# A minibinder against a Wolbachia ankyrin repeat protein

A tyrosine projects from one helix of this ankyrin repeat protein from an unclassified Wolbachia, offering a partner both an aromatic face and a hydroxyl group. Around it lie small and aliphatic side chains, with loops and charged residues at the margins. An 87-residue helical minibinder was modelled against this site. All structures and effects described here came from a structure prediction model, and no binding was measured.

Target, possibly a single domain of the protein: MSLTLKQWKEILDTINSNGGDILEAIKEELKKQDQDTYQEWERKDFDINHPFDVQLTMYNKKLALLHIAAYNGHLDIVKYLVDDKKADVNQEDS

Starting binder: DDDVEELINYLYSLAVKLIVAIVRAGGNLASVFSDPRFISDYRTLKREVRRLRKEHPAVANDPLFRFAERTVDRLAYEFRLVAAAQQ

Predicted starting complex, target first:
Amino acid sequence: MSLTLKQWKEILDTINSNGGDILEAIKEELKKQDQDTYQEWERKDFDINHPFDVQLTMYNKKLALLHIAAYNGHLDIVKYLVDDKKADVNQEDS
Amino acid sequence: DDDVEELINYLYSLAVKLIVAIVRAGGNLASVFSDPRFISDYRTLKREVRRLRKEHPAVANDPLFRFAERTVDRLAYEFRLVAAAQQ
Repeated sequence: MSLTLKQWKEILDTINSNGGDILEAIKEELKKQDQDTYQEWERKDFDINHPFDVQLTMYNKKLALLHIAAYNGHLDIVKYLVDDKKADVNQEDS
Repeated sequence: DDDVEELINYLYSLAVKLIVAIVRAGGNLASVFSDPRFISDYRTLKREVRRLRKEHPAVANDPLFRFAERTVDRLAYEFRLVAAAQQ
């Protein structure tokens, strides 16, 4: 149903290998891995602050791309999201 | 416990905020570590991570808490490197 943090790591690891448009690459890889999650994000016009439902070890958590990228150590994607896409640094919930 | 979960969420968000500040500095860690707002946030994160681990040891199994805890340790190490380089 929802993606795990490890599955999100696999998606983001793929993005770093080739450069290009990072956001479009994330969309394409998400569509391959979890079409339902992709369609929900698409319905929200790919809101950069969209809270994805992420499966953790003991519970699910709503995390935006910024928080997912930070957790997985993708600091280049963190910088891109903040500087180029203006992701909300202070989003605490969902 | 909802209070523990809310605190973990806060600490995780605070850890991400600190990481963002470092990333935006582009390697100029001395300027970040001189910023009193950054230092205040770091001290808050460190204090609350240590308190929560002591009071609710099961948080050690939560991946968001573990990330916050590792961020505290990583930043402490980075601070020592910056301080040494300035001498």

The binder's first helix ran from the target's Lys61 past His67 to Val82 and Asp83. Its fifth helix approached the target's Leu56, Ala70 and that tyrosine, Tyr71. Each mutant was built on, and compared with, the best design so far, called the template. All mutations were in the binder.

## Glu5Tyr and Asn9Ser

Glu5 had no lasting contact with the target, while Asn9 hydrogen-bonded to the target's Lys61. Predicted binding was stronger, and this mutant became the template. Ser9 preserved the hydrogen bond, and Tyr5 lay against the target's Tyr59. The added packing was a plausible cause, although neither mutation was tested alone.

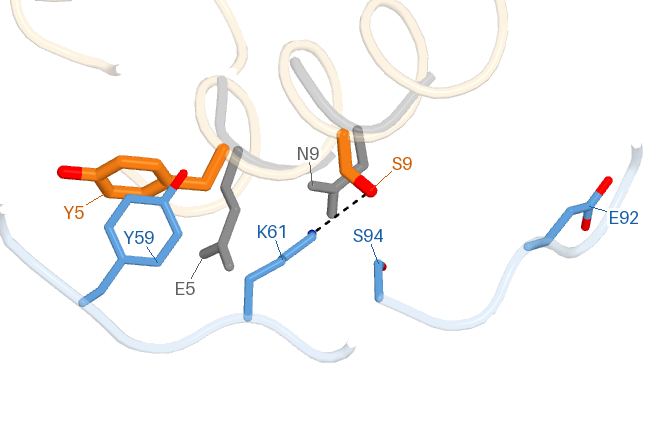
Glu5Tyr and Asn9Ser near the target's Tyr59 and Lys61, with old side chains gray, new ones orange and target residues blue. Each close-up shows one of several predicted models, with close polar atoms joined by dashes; the text goes by what most predictions agree on, which may be fewer bonds.

## Val16Thr and Ile19Tyr

Val16 rested on the target's His67 and Ala70, and Ile19 grazed its Leu75. Predicted affinity fell sharply. Tyr19 reached the target's Ala70, Leu75 and Val78, but Thr16 retained only His67, and the binder's Leu64 left the target's Tyr71. The bulky ring may have displaced the helix, or threonine's hydroxyl may have suited the nonpolar surroundings poorly.

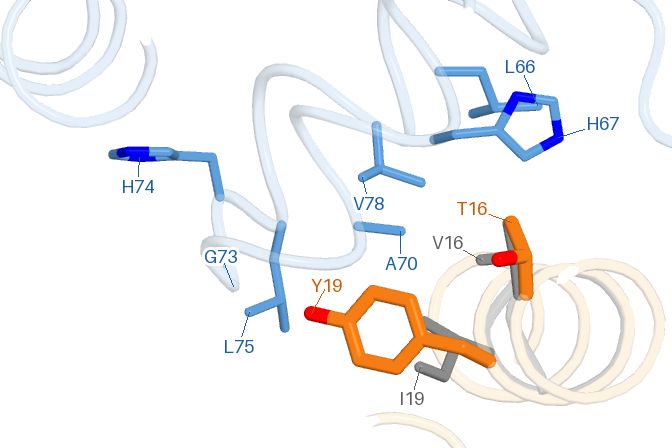
Val16Thr and Ile19Tyr beside the target's His67, Ala70, Leu75 and Val78.

## Val20Trp and Arg24Lys

Val20 sat among the target's Leu66, Val82 and Val89. Arg24 touched the same Val82 and formed a salt bridge with the target's Asp83. The pair was predicted to impair binding severely, and the model found no reliable placement for the binder. Lysine conserves the charge, so suspicion fell on the large indole in a space that had held a valine.

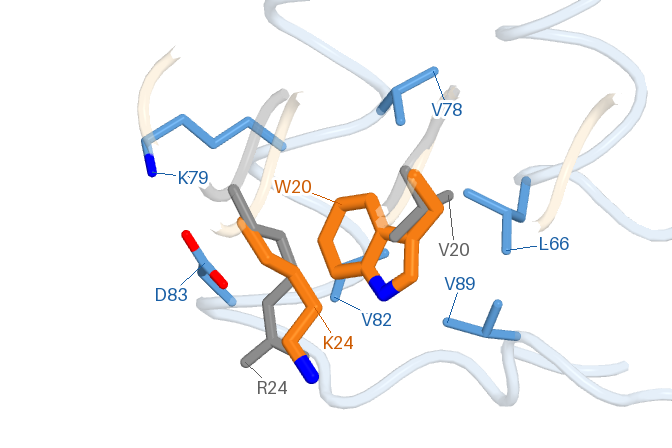
Val20Trp and Arg24Lys, overlaid on the template's pose, with the target's Leu66, Val82, Asp83 and Val89.

## Ser40Glu, Phe67Met and Arg70Gln

Of these binder residues, only Phe67 engaged the target steadily, covering its Ala70 and Tyr71. The modelled interface deteriorated. Met67 kept Tyr71 but lost Ala70, while Glu40 and Gln70 stayed clear. The binder's Tyr12 also left the target's Leu63 and gained a hydrogen bond to the Tyr71 backbone. A flexible methionine may have been a poor substitute for a flat ring.

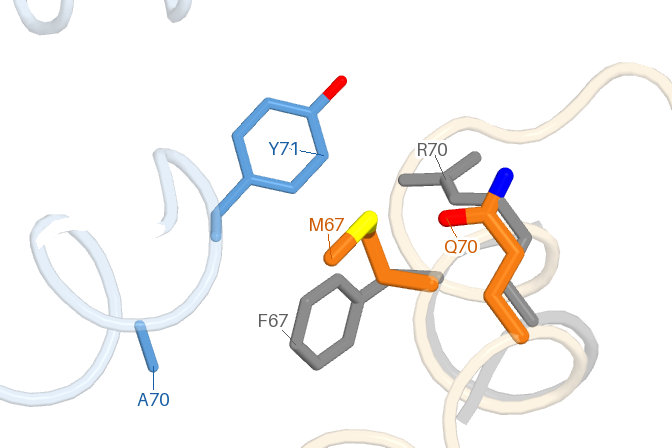
Phe67Met and Arg70Gln near the target's Ala70 and Tyr71.

## Asn61Gln and Leu64Met

Asn61 stood off the interface, whereas Leu64 lay against the target's Leu56 and Tyr71. Predicted binding was weaker. Gln61 likewise found no partner, and Met64 kept Leu56 but exchanged Tyr71 for the target's Lys61. Leucine's branched shape perhaps fitted this space better.

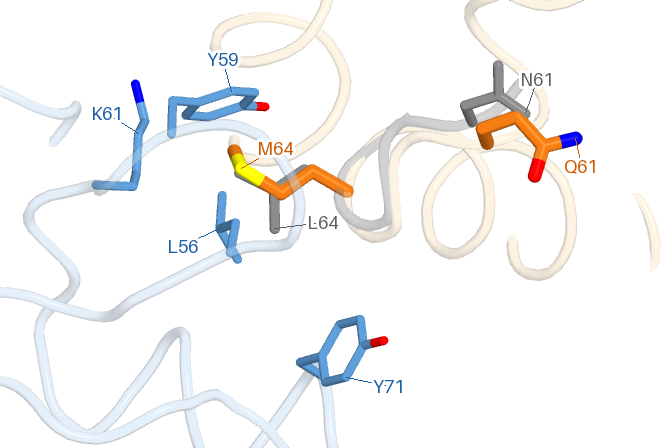
Leu64Met and Asn61Gln with the target's Leu56, Lys61 and Tyr71.

## Ser9Glu, Ser13His and Val20Leu

Ser9 hydrogen-bonded to the target's Lys61, Ser13 brushed its His67 and Gln91, and Val20 occupied the patch around its Val82. Predicted affinity dropped steeply, and the binder's position became uncertain. Each mutation enlarged a side chain facing the target, so crowding was a reasonable explanation, though it could not be pinned on one site.

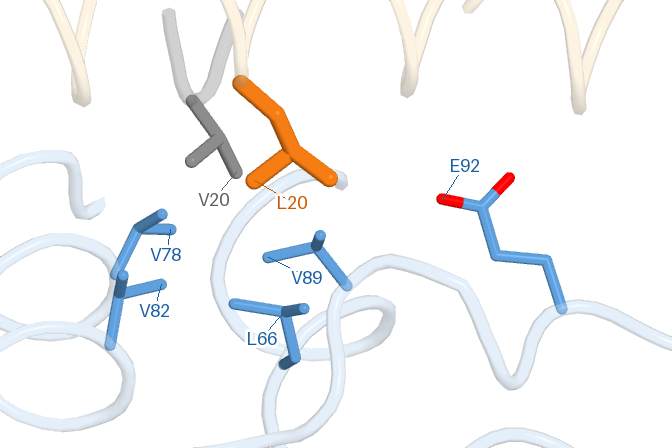
Val20Leu among the target's Leu66, Val82 and Val89.

## Val23Glu and Pro63Phe

Val23 lay on the target's Leu75 and Lys79, and Pro63 on its Leu5 and Tyr71. Predicted binding was far weaker, with no dependable model of the complex. Glutamate may have put charge against a leucine, while phenylalanine may have been too bulky for the start of the fifth helix.

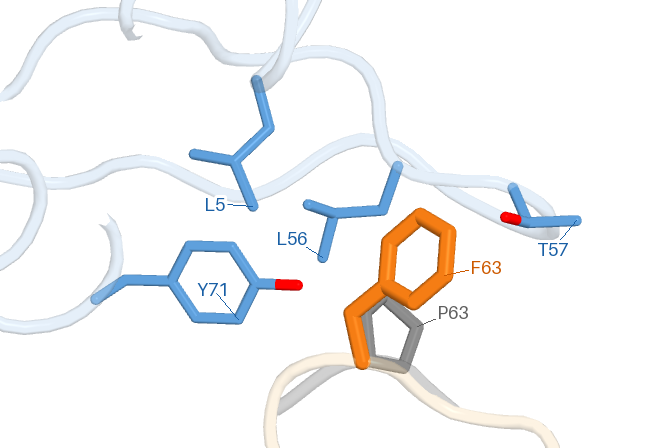
Pro63Phe near the target's Leu5, Leu56, Thr57 and Tyr71.

## Pro63Val and Phe67Met

Both Pro63 and Phe67 leaned on the target's Tyr71, the former also meeting its Leu5 and the latter its Ala70. These mutations were predicted to impair binding. Val63 traded Leu5 for the target's Leu56, and Met67 kept both of phenylalanine's partners. Elsewhere, the binder's Leu64 lost Tyr71 and its Tyr12 lost the target's Leu63. Packing may have loosened, although the contacts gave no clear cause.

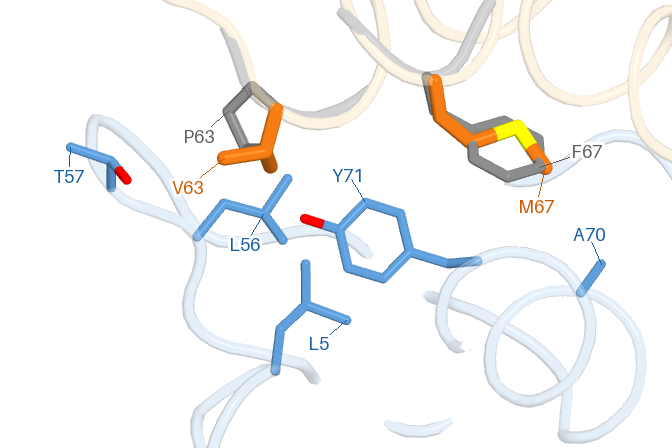
Pro63Val and Phe67Met around the target's Leu56, Ala70 and Tyr71.

## Tyr12Glu, Asn61Ser and Leu64Ile

Tyr12 spanned the target's Leu63, His67 and Tyr71 and hydrogen-bonded to the His67 backbone. Asn61 had no partner, and Leu64 met the target's Leu56 and Tyr71. Predicted affinity fell. Ile64 kept those contacts and added the target's Lys61, while Ser61 only skimmed the surface. Glu12 hydrogen-bonded to Tyr71 but came close to the target's Asp93. Repulsion between these acids may have shifted the first helix, where Val16, Lys17 and Val20 each lost packing, despite new contacts from the binder's Arg70 and Arg74.

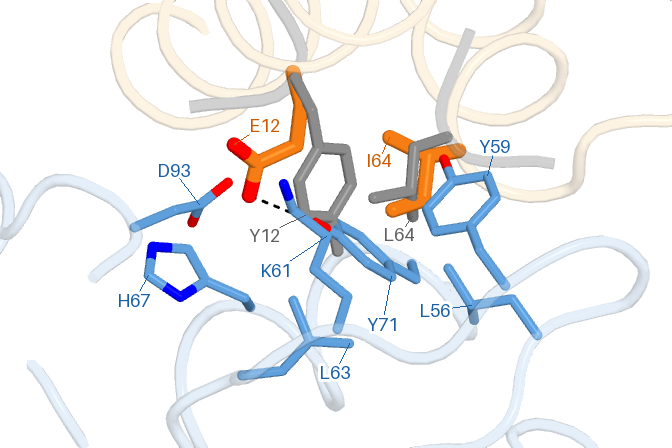
Tyr12Glu and Leu64Ile with the target's Leu56, His67, Tyr71 and Asp93.

## Ser13Lys and Asp62Pro

Ser13 lay at the fringe of the target's His67 and Gln91. Asp62, in a binder loop, both packed against and hydrogen-bonded to the target's Tyr59. The modelled interface deteriorated markedly. Lys13 remained as peripheral as the serine, but Pro62 lost Tyr59. The missing hydrogen bond was the likelier cause, perhaps compounded by proline's constraint on the backbone.

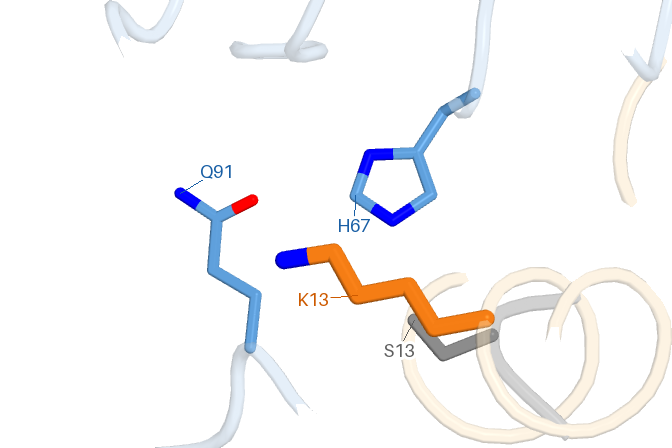
Ser13Lys near the target's His67 and Gln91.

## Asp1Ser, Tyr12Leu and Arg74Asn

Asp1 was free of the target, Tyr12 covered the target's Leu63, His67 and Tyr71, and Arg74 just reached its Leu75. The combination was predicted to improve binding and became the new template. Leu12 only grazed the target's Leu63 and Asp93, and neither Ser1 nor Asn74 made a steady contact. The contacts did not explain the gain, but they showed that the ring at position 12 and its hydrogen bond were dispensable in this combination.

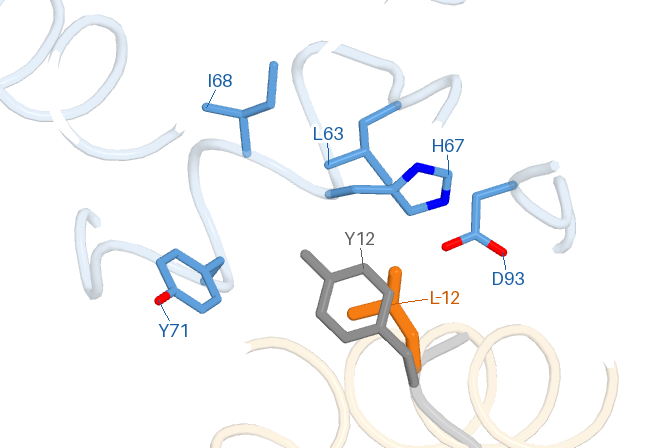
Tyr12Leu with the target's Leu63, His67, Tyr71 and Asp93.

## Tyr5Met and Pro63Glu

Tyr5 rested on the target's Tyr59, and Pro63 on its Leu5 and Tyr71. Predicted affinity rose, and both mutations were carried forward. Met5 maintained the Tyr59 contact. Glu63 kept proline's partners, added the target's Leu56 and Thr57, and hydrogen-bonded to both the side chain and backbone of Thr57. Glutamate can pack with its methylene groups while its carboxylate accepts hydrogen bonds. This probably accounted for the gain, even though the binder's Leu64 lost Tyr71.

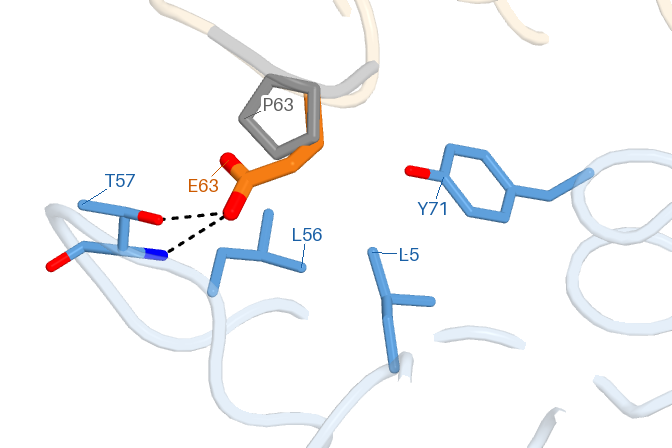
Pro63Glu with the target's Leu5, Leu56, Thr57 and Tyr71.

## Asp62Ile and Glu63Lys

The adjacent acids Asp62 and Glu63 hydrogen-bonded to the target's Tyr59 and Thr57, respectively. Replacing them made predicted binding much weaker. Ile62 only brushed Tyr59, Lys63 only brushed the target's Tyr71, and the binder's Leu64 moved from the target's Lys61 back to Tyr71. Neither new side chain can accept a hydrogen bond, which probably left the target's loop unanchored.

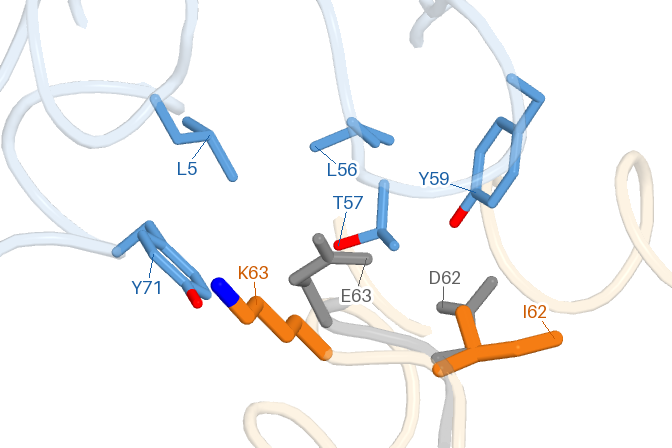
Asp62Ile and Glu63Lys near the target's Thr57, Tyr59 and Tyr71.

## Val23Asp and Phe67Trp

Val23 contacted the target's Leu75 and Lys79, and Phe67 its Ala70 and Tyr71. Predicted affinity fell a long way. Trp67 kept both partners and added a hydrogen bond to the Ala70 backbone. Asp23, however, lost Leu75 and sat near the target's Asp83, while the binder's Arg24 lost its salt bridge and Val20 left the target's Leu66. Charge repulsion probably unseated this end of the helix, though the larger indole may have contributed.

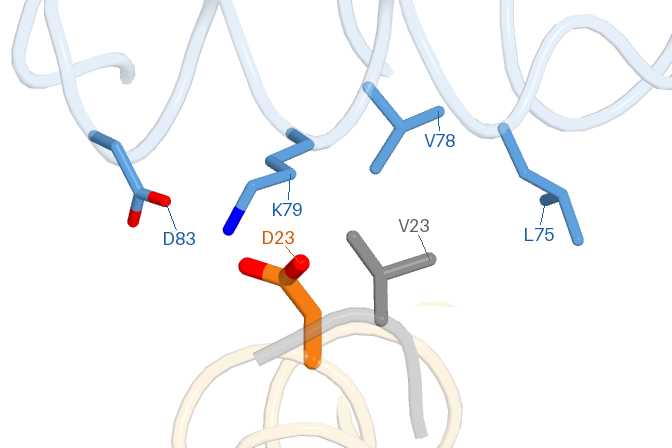
Val23Asp with the target's Leu75, Lys79 and Asp83.

## Glu63Leu and Leu64Tyr

Glu63 held the target's Thr57 by hydrogen bonds, and Leu64 lay against its Leu56 and Lys61. The mutations were predicted to impair binding greatly, and no trustworthy pose emerged. Leucine could not reproduce the carboxylate's bonds, and tyrosine may have overfilled the neighbouring space.

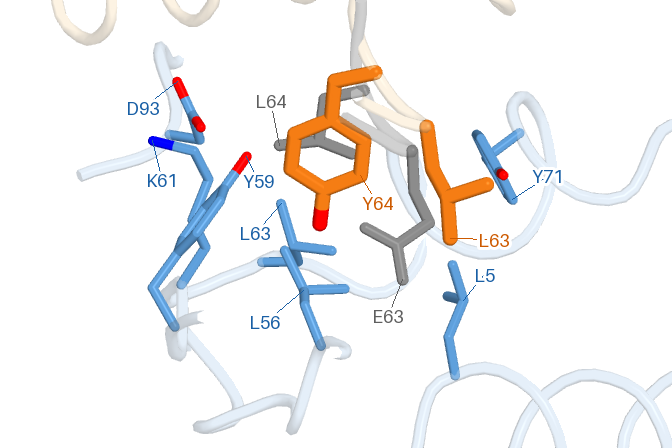
Glu63Leu and Leu64Tyr near the target's Leu56, Lys61 and Tyr71.

## Val20Ala and Phe67Met

Val20 filled the space between the target's Leu66, Val82 and Val89, while Phe67 covered its Ala70 and Tyr71. Predicted binding was far weaker, and the binder could not be placed with confidence. Earlier mutants carrying Met67 had suffered less, which suggested that alanine left too much of the valine's space empty.

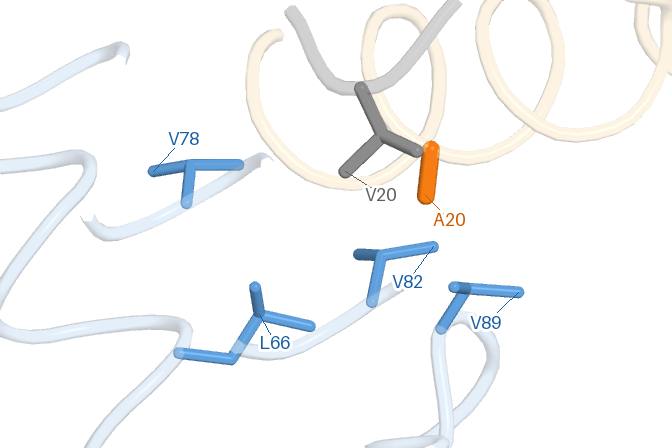
Val20Ala among the target's Leu66, Val82 and Val89.

## Val20Phe, Arg24Glu and Leu64Phe

Val20 and Arg24 shared the target's Val82, with Arg24 also paired to its Asp83. Leu64 met the target's Leu56 and Lys61. The modelled interface deteriorated severely. Phe20 failed to keep the target's Leu66, and Glu24 formed a salt bridge with the target's Lys79 but lay near Asp83. Phe64 spread onto the target's Leu5, Leu63 and Tyr71, while the binder's Glu63 and Lys17 lost packing. Bulk and repulsion probably outweighed the added contacts.

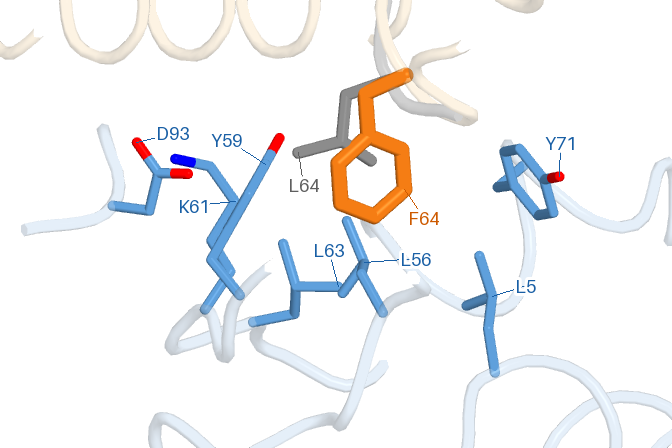
Leu64Phe with the target's Leu5, Leu56, Lys61, Leu63 and Tyr71.

## Arg24Val, Glu63Thr and Leu64Tyr

Arg24 paired with the target's Asp83, Glu63 bonded to its Thr57, and Leu64 rested on its Leu56 and Lys61. Predicted affinity fell heavily, and the pose was again unresolved. Threonine was probably too short to stand in for glutamate, and an aromatic ring at position 64 once more accompanied a large loss.

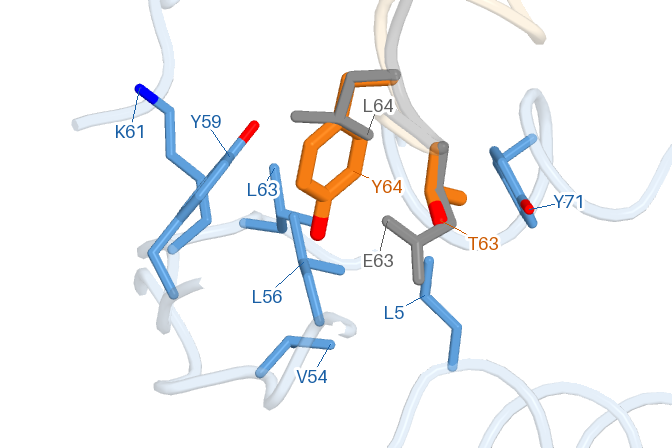
Glu63Thr and Leu64Tyr, overlaid on the template's pose, near the target's Leu56, Lys61 and Tyr71.

## Arg24Leu and Arg70Lys

Arg24 combined packing on the target's Val82 with the salt bridge to its Asp83, and Arg70 lightly touched its Tyr71. Predicted binding was essentially unchanged, and the template was retained. Leu24 kept Val82 without the salt bridge, Lys70 had no steady partner, and the binder's Val23 gained the target's Val78. Nonpolar packing apparently could compensate for the ion pair.

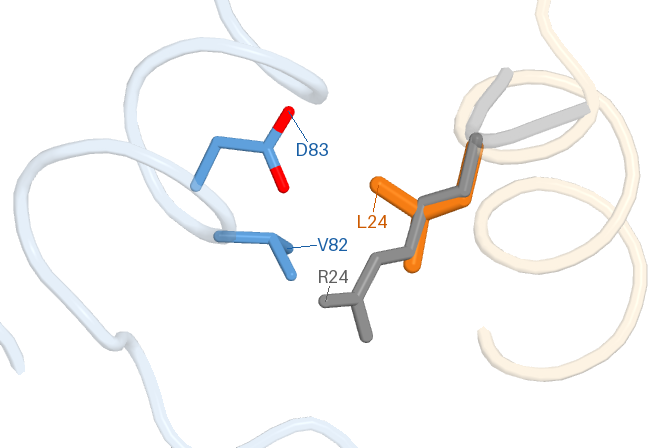
Arg24Leu beside the target's Val82 and Asp83.

## The resulting design

The best design was the template established by Tyr5Met and Pro63Glu. It differed from the start by Asp1Ser, Glu5Met, Asn9Ser, Tyr12Leu, Pro63Glu and Arg74Asn. Its predicted binding was far stronger than the starting binder's, and its interface was modelled with confidence.

Sequence: SDDVMELISYLLSLAVKLIVAIVRAGGNLASVFSDPRFISDYRTLKREVRRLRKEHPAVANDELFRFAERTVDNLAYEFRLVAAAQQ

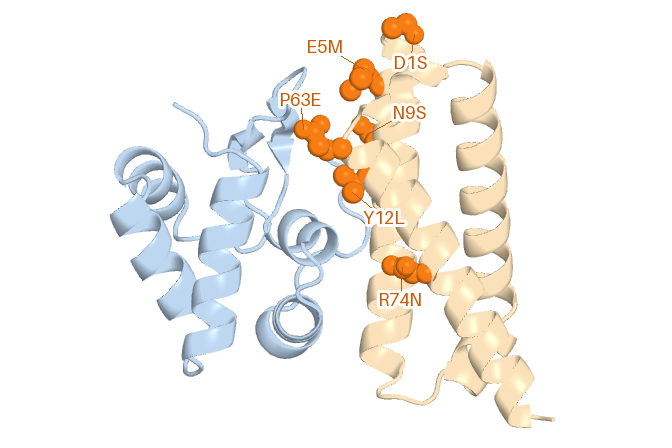
The whole complex, with the target pale blue, the binder pale orange and side chains that differ from the start as orange spheres.

## What the target asked of a binder

Because mutations always came in groups, the preferences at single positions remained inferences. Along the first helix, the predictions favored compact nonpolar side chains: Val16 on the target's Leu66 and His67, Val20 among its Leu66, Val82 and Val89, and Val23 on its Leu75 and Lys79. Every mutant that enlarged or shortened Val20 fared much worse in the model. Binder position 24 accepted arginine or leucine against the target's Val82, and leucine sufficed at position 12. Methionine or tyrosine at position 5 covered the target's Tyr59, and Ser9 supplied a hydrogen bond to its Lys61.

At the start of the fifth helix, the predictions favored hydrogen-bond acceptors, with Asp62 facing the target's Tyr59 and Glu63 its Thr57. Beside them, they favored Leu64 on the target's Leu56 and Phe67 across its Ala70 and Tyr71. They disfavored aromatic bulk at binder positions 20 and 64, removal of the acids at 62 and 63, and new acids at 12, 23 or 24, where the target's Asp93 or Asp83 lay close.